The binder covers an arginine-rich surface of its target, a UPF0102 protein from Gammaproteobacteria (SAMN04515663_101604). This surface is a helical face, where leucines and histidines lie among the positive charges, together with neighboring loops.

Target sequence: MAGPVKLPRSNKDSGSEAEKQAAHWLTEQGLIVVARNFRCRQGEIDLIMQDGDTLVFTEVRWRSNPSHGGALASVDHHKQRRLILAARHYLGRHPQYHDRPCRFDVLGMEPDNNNTVRYQWIQNAFYSE

Starting design, an 85-residue minibinder: EELFKLTEEQKKRYEKLGEELLEKHGKRYPLVPREVKEEGVEFLVIAATYYVGRGLSYEETKRELEKIMIEELELEQEEEEEKRR

This is the structural model for those sequences.
Amino acid sequence: MAGPVKLPRSNKDSGSEAEKQAAHWLTEQGLIVVARNFRCRQGEIDLIMQDGDTLVFTEVRWRSNPSHGGALASVDHHKQRRLILAARHYLGRHPQYHDRPCRFDVLGMEPDNNNTVRYQWIQNAFYSE
Amino acid sequence: EELFKLTEEQKKRYEKLGEELLEKHGKRYPLVPREVKEEGVEFLVIAATYYVGRGLSYEETKRELEKIMIEELELEQEEEEEKRR
């Protein structure tokens, strides 16, 4: 689904704007925002969403050059490992969620020809045990 | 309403476990600074709160914490190696 895009002006602005657009788009898909930009020493989580009973740890990826053929499978394994550690940290600090199933999603965002955003949402993009 | 927390005795027990796991595994990761290793032990107590809150036994929690420590040490060591190349 395509939506309006706001071009980033800096690294700080680009991350914040992409996350806001991603959060909005995911709420249109029926998810509820739980938290944004959670950080700890072990890593960071762009978005934490709720999909029914499921807590969804979401990595947001902005792809300024979609022609490279990279699917959302291009999420760095190092980043995946950091995201998993950050999720464990979050869950340890928020025991109200300890009964919730969890999953890890990747939301790709790339520009479209009409100054809109094309979204590629991969649910359960990787696993943690 | 009260959120689940470890008792002080449980906290001390998992801190001791974290130190034991660091003793067991930490020497394999010499580039990881001591302060980062110590923060990793603090993180394990936070992670233990989650697992204990889900009802895992001590032994089940220990296995999960060991996996976490190894993963964190590997990532920190890899990052230090990259900085020094």

The binder's helix 2 reaches from target R41 across H89 to H98, while its acidic helix 3 lies against target H78, R81, R82 and L85. All structures and outcomes here are computed by a structural model, so they are plausible but untested by experiment. Each candidate adds mutations to the template, meaning the best binder so far, initially the starting design.

What do E1M, V36T and E38K do together? V36 in helix 2 rests against target R41, while neither glutamate has a lasting contact. Predicted affinity falls sharply, and the model cannot place the binder reliably. Removing two acids and adding a lysine may weaken attraction to the basic surface, though the more polar threonine could also contribute.

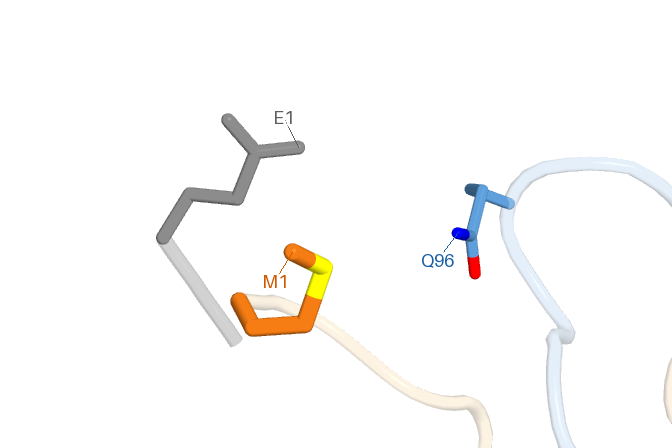
E1M near target Q96, overlaid on the template's pose, with the old side chain gray, the new one orange and target residues blue. These views use one predicted model apiece and draw its polar contacts as dashes; the text goes by what most predictions agree on, which may be fewer bonds.

How does the binder respond to V41I, V45L and L75I? Both helix 2 valines lack steady target contacts, but L75 in helix 3 nestles among target H78, R81 and R82. This candidate comes out far behind in the prediction, with no dependable binding position. Isoleucine branches closer to the backbone and may fit that site poorly, or the enlarged helix 2 residues may disturb the binder's own packing.

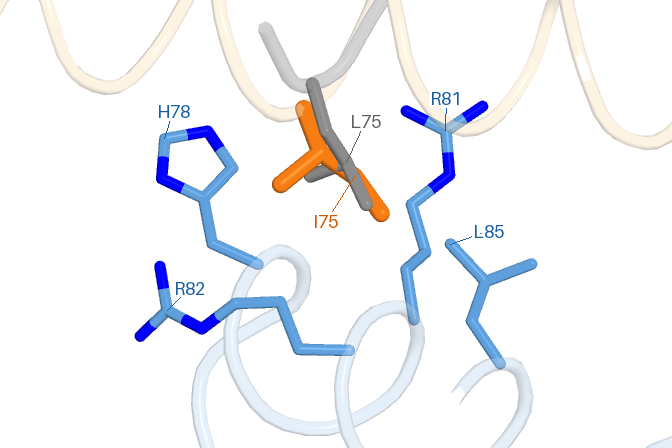
L75I among target H78, R81, R82 and L85.

What about F43Y with E76K? F43 in helix 2 touches target Q42, L85, R88 and H89, and E76 in helix 3 forms a salt bridge with target R82. The pair is predicted to destabilize the complex greatly, leaving its arrangement uncertain. Lysine would face a like charge, and tyrosine's hydroxyl may be hard to accommodate in such close quarters.

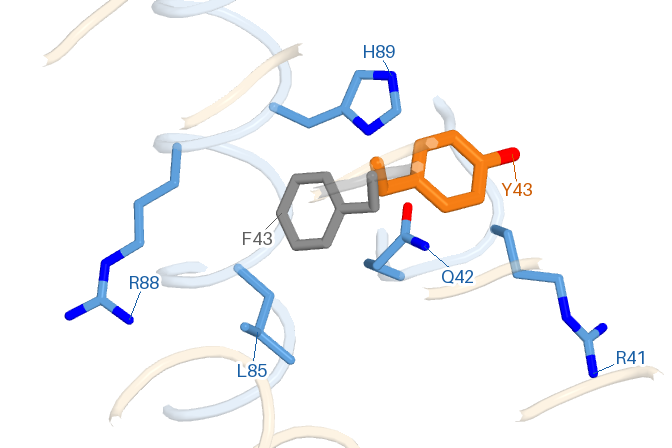
F43Y on the template's pose, with target R41, Q42, L85, R88 and H89.

And if F43R is combined with I46L and E71D? One turn from F43, I46 lies against target H89, G92 and R93. In helix 3, E71 touches target L85 and pairs with R81. Predicted affinity falls steeply, and no clear docking emerges. Arginine would bring positive charge beside target R88, and the shorter aspartate may not reach its partner, but the three effects cannot be separated.

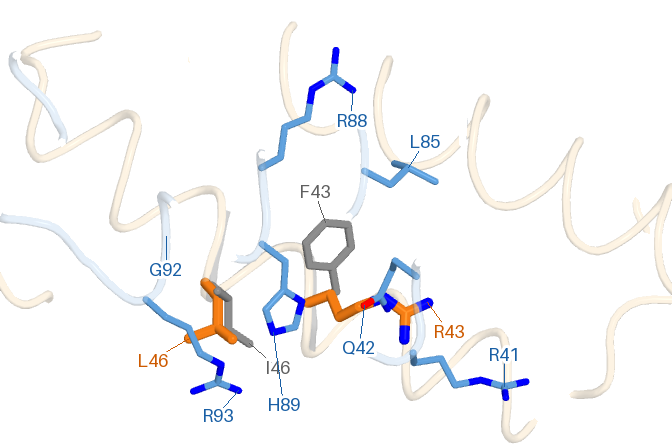
F43R and I46L on the template's pose, with target residues including L85, R88, H89 and G92.

Do L3I and L75F make a difference? L3, in the binder's opening loop, contacts target P95, and L75 sits between target H78, R81 and R82. The prediction puts this candidate far behind, without a trustworthy bound structure. A second replacement at position 75 hints that leucine's shape matters beyond its hydrophobicity.

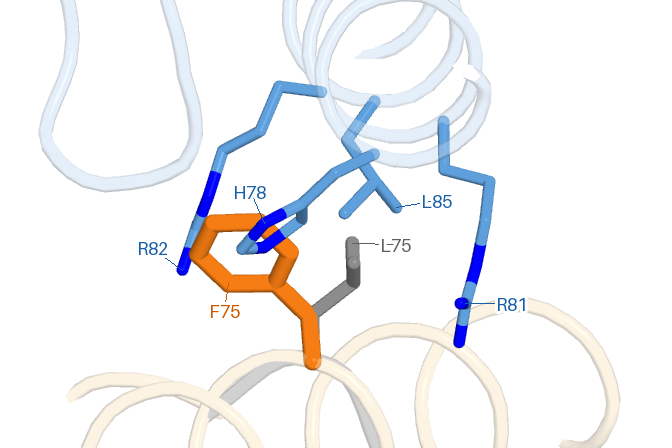
L75F on the template's pose, beside target H78, R81, R82 and L85.

What follows from G53H, I68M and E74K? G53 in helix 2 only grazes target H98. In helix 3, I68 leans on target R88 and E74 pairs with target R81. Predicted affinity falls, plainly though less than with the earlier candidates, and the binder's placement is unresolved. Charge reversal is one possible cause; histidine may also crowd its site, and methionine is more flexible than isoleucine.

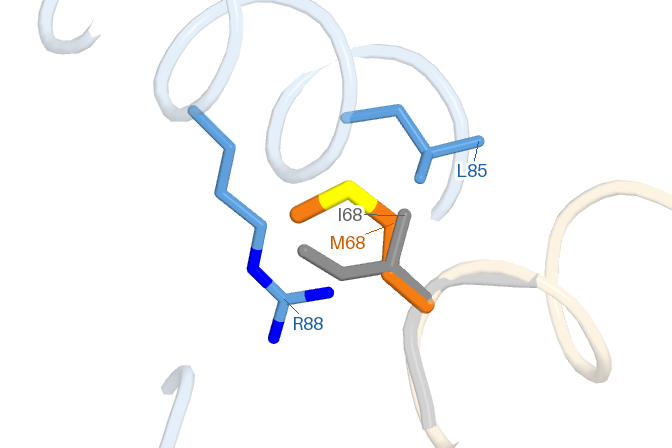
I68M on the template's pose, next to target L85 and R88.

How do E19R and G53A fare? E19 in helix 1 has no regular target partner, and G53, lacking a side chain, offers target H98 very little. Predicted affinity rises greatly, and this candidate becomes the template. A53 presses against target H98 and hydrogen-bonds to it through the binder's backbone, while binder T49 gains contact with target P95. Target R81 loses its packing with binder E71 and its salt bridge with binder E74. Alanine probably fills a small gap and steadies the helix, although R19, still without a steady contact, could help indirectly.

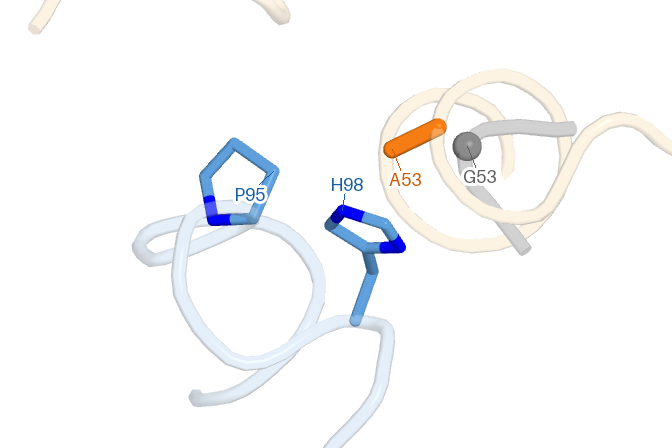
G53A beside target P95 and H98.

With those two mutations carried forward, what do E76V and E82K do in helix 3? E76 pairs with target R82, and binder E82 touches and hydrogen-bonds to target H78. They are predicted to destabilize the complex severely, and the model finds no convincing fit. Valine cannot form the salt bridge and favors helices less, while lysine adds positive charge near a basic patch, so either could be responsible.

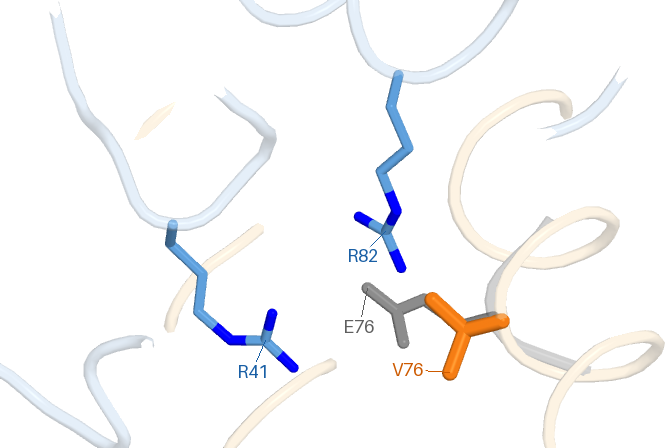
E76V on the template's pose, with target R41 and R82.

Where do E72K, E78R and E82Y lead? In helix 3, E72 hydrogen-bonds to target Q42 and touches L85. Binder E78 and E82 both contact target H78, and E78 also pairs with target R81. The candidate comes out far behind in the prediction, its binding mode undefined. Trading three acids for two bases and a ring likely erodes the charge match with the target's arginines.

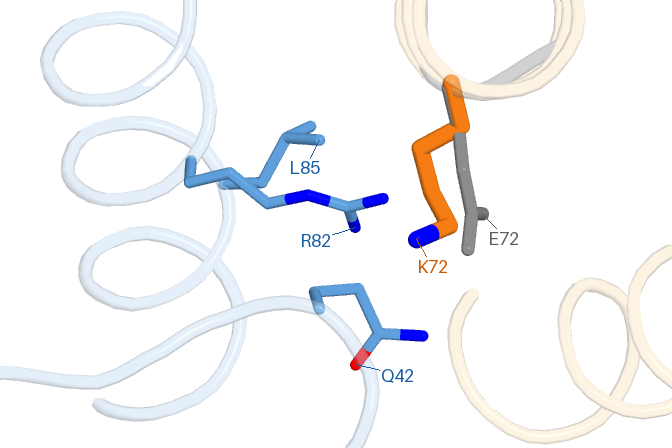
E72K on the template's pose, near target Q42, R82 and L85.

What is the effect of I68L, L75Y and E78S? I68 meets target R88, L75 lies among target H78, R81 and R82, and E78 forms a salt bridge with that same R81. There is a large fall in predicted affinity and no reliable picture of the complex. Tyrosine may be too bulky for the leucine's site, and serine gives up an ion pair.

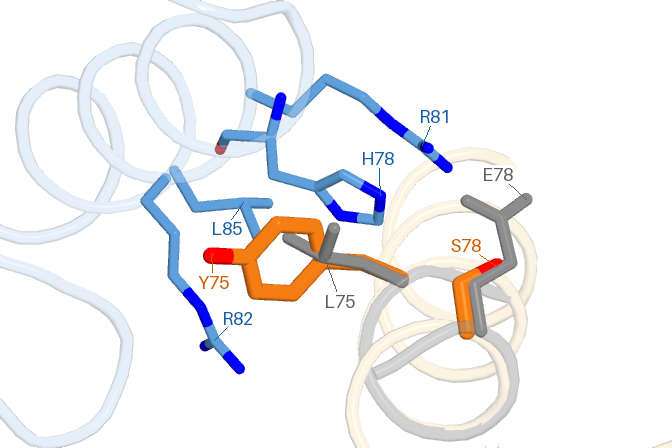
L75Y and E78S on the template's pose, with target H78, R81, R82 and L85.

What if L75I comes with I46E and T49E? L75 occupies its usual site, while in helix 2, I46 covers target H89 and G92 and T49 touches target P95. Predicted affinity falls a long way, and the binder has no settled position. Glutamates would put charge against a stretch of target that seems to favor uncharged packing, and isoleucine at 75 remains a suspect.

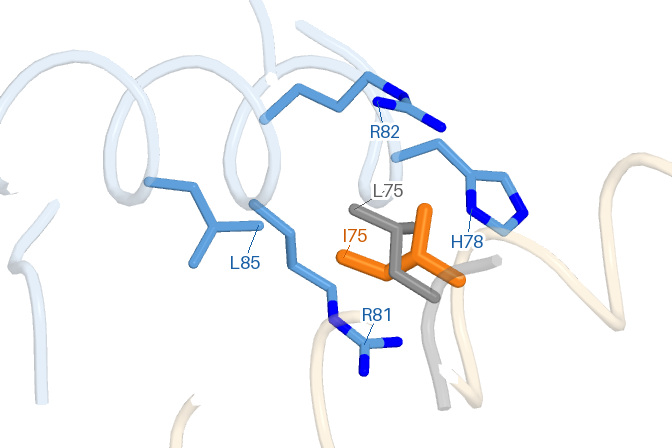
L75I with target H78, R81, R82 and L85 around it.

How much do E35K and Y50F matter in helix 2? E35 makes no persistent contact, whereas Y50 rests on target L91 and H98. The prediction places this candidate far behind and leaves its docking in doubt. Those contacts do not readily explain the loss, since phenylalanine keeps the ring. The missing hydroxyl or the shift in overall charge might matter.

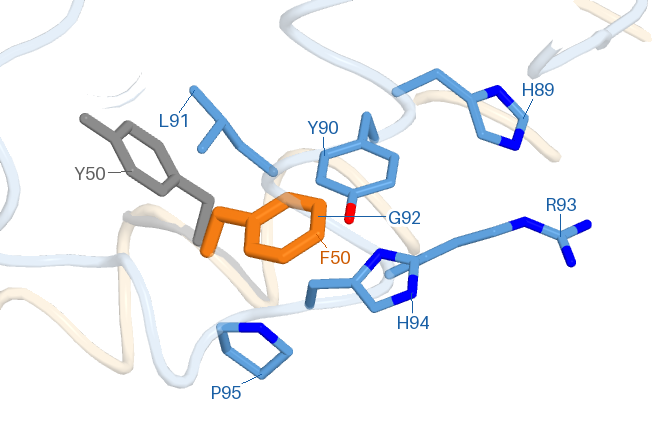
Y50F on the template's pose, along target residues H89 through P95.

Does Y50E with E74R behave differently? Y50 supplies the ring against target L91 and H98, and E74 only brushes target R81 in this template. These mutations are also predicted to destabilize the complex strongly, with no credible bound arrangement. Glutamate removes the aromatic surface, and the new arginine may be repelled by the target's own.

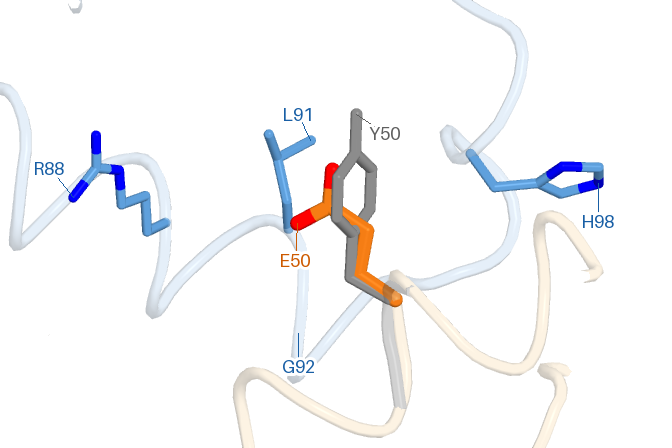
Y50E on the template's pose, near target R88, L91, G92 and H98.

What happens with F43L and L75P? F43 spans target Q42, L85, R88 and H89, and L75 holds helix 3 against target H78, R81 and R82. Predicted affinity falls heavily, and the model cannot say where the binder sits. Proline probably distorts the helix, and leucine may cover less of the target than the ring does.

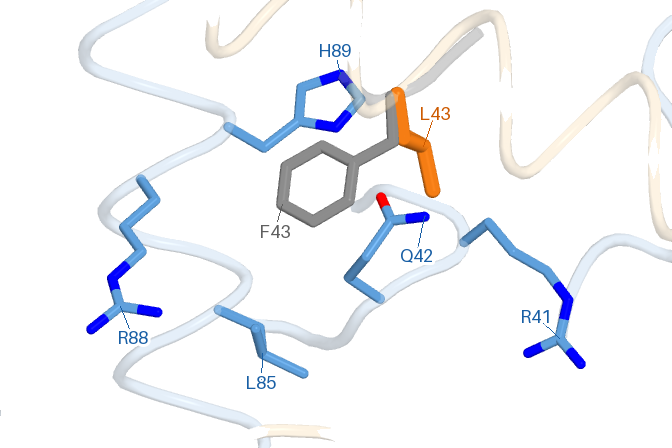
F43L on the template's pose, among target R41, Q42, L85, R88 and H89.

How about L3V, E72Y and E82L? L3 has no steady contact in this template, E72 hydrogen-bonds to target Q42 and touches L85, and E82 hydrogen-bonds to target H78. This candidate comes out ahead in the prediction and becomes the template. Y72 lies against target Q42 and L85, while V3 and L82 make no lasting contact. Binder E39 gains packing with target R41, as does binder E71 with target L85. Binder E74 regains its salt bridge to target R81, and binder F4 leaves target H98. The tyrosine ring may cover this partly nonpolar spot better than a charged side chain, though no candidate tests it alone.

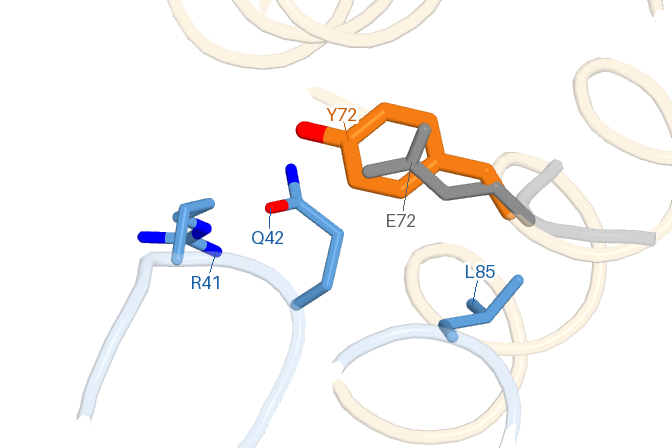
E72Y beside target R41, Q42 and L85.

On this new template, what do E2Y and E39K bring? E2 in the opening loop has no fixed partner, while E39 in helix 2 lies along target R41 and forms a salt bridge with it. Predicted affinity falls sharply, and the binding geometry becomes unclear. Turning that attraction into repulsion is the likeliest cause, though the tyrosine may play a part.

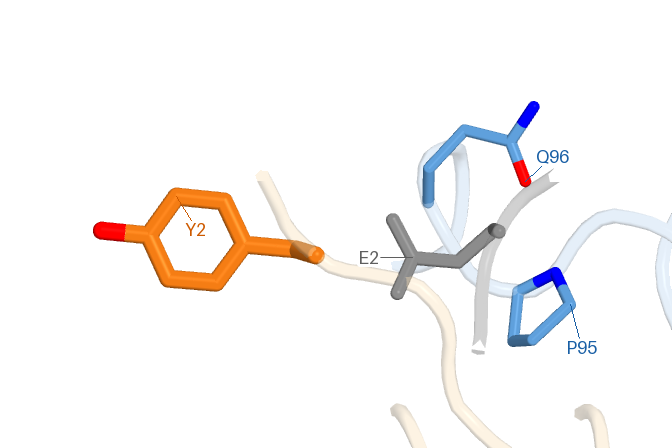
E2Y on the template's pose, near target P95 and Q96.

The best design overall carries L3V, E19R, G53A, E72Y and E82L. It comes out far ahead of the start in the prediction, with a confidently modelled interface.

Final sequence: EEVFKLTEEQKKRYEKLGRELLEKHGKRYPLVPREVKEEGVEFLVIAATYYVARGLSYEETKRELEKIMIEYLELEQEEEELKRR

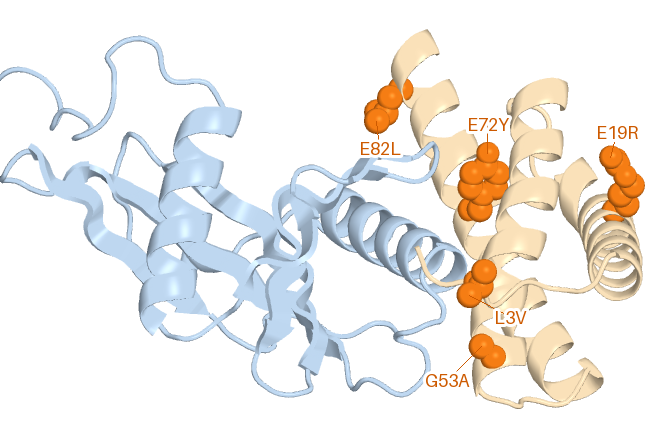
The whole final complex, with the target pale blue, the binder pale orange and side chains that differ from the start as orange spheres.

Against this target, the predictions favor closely fitted nonpolar side chains bordered by acids. On helix 2, that means phenylalanine at 43 against target Q42, L85, R88 and H89, isoleucine at 46 over target G92, and tyrosine at 50 on target L91 and H98. A small alanine at 53 joins binder R54 at target H98, while binder T49 touches target P95 and binder Y51 hydrogen-bonds to target R88. On helix 3, they favor isoleucine at 68 against target R88, tyrosine at 72 on target Q42 and L85, and leucine at 75 among target H78, R81 and R82. Glutamates at binder positions 39, 71, 74, 76, 78 and 79 pair with target R41, R81 and R82.

Because the mutations come in groups, each single-position preference is an inference. Taken together, the predictions argue against placing lysine or arginine opposite the target's arginines, putting charge into the packing positions of helix 2, and changing the shape of binder F43 or L75, even conservatively.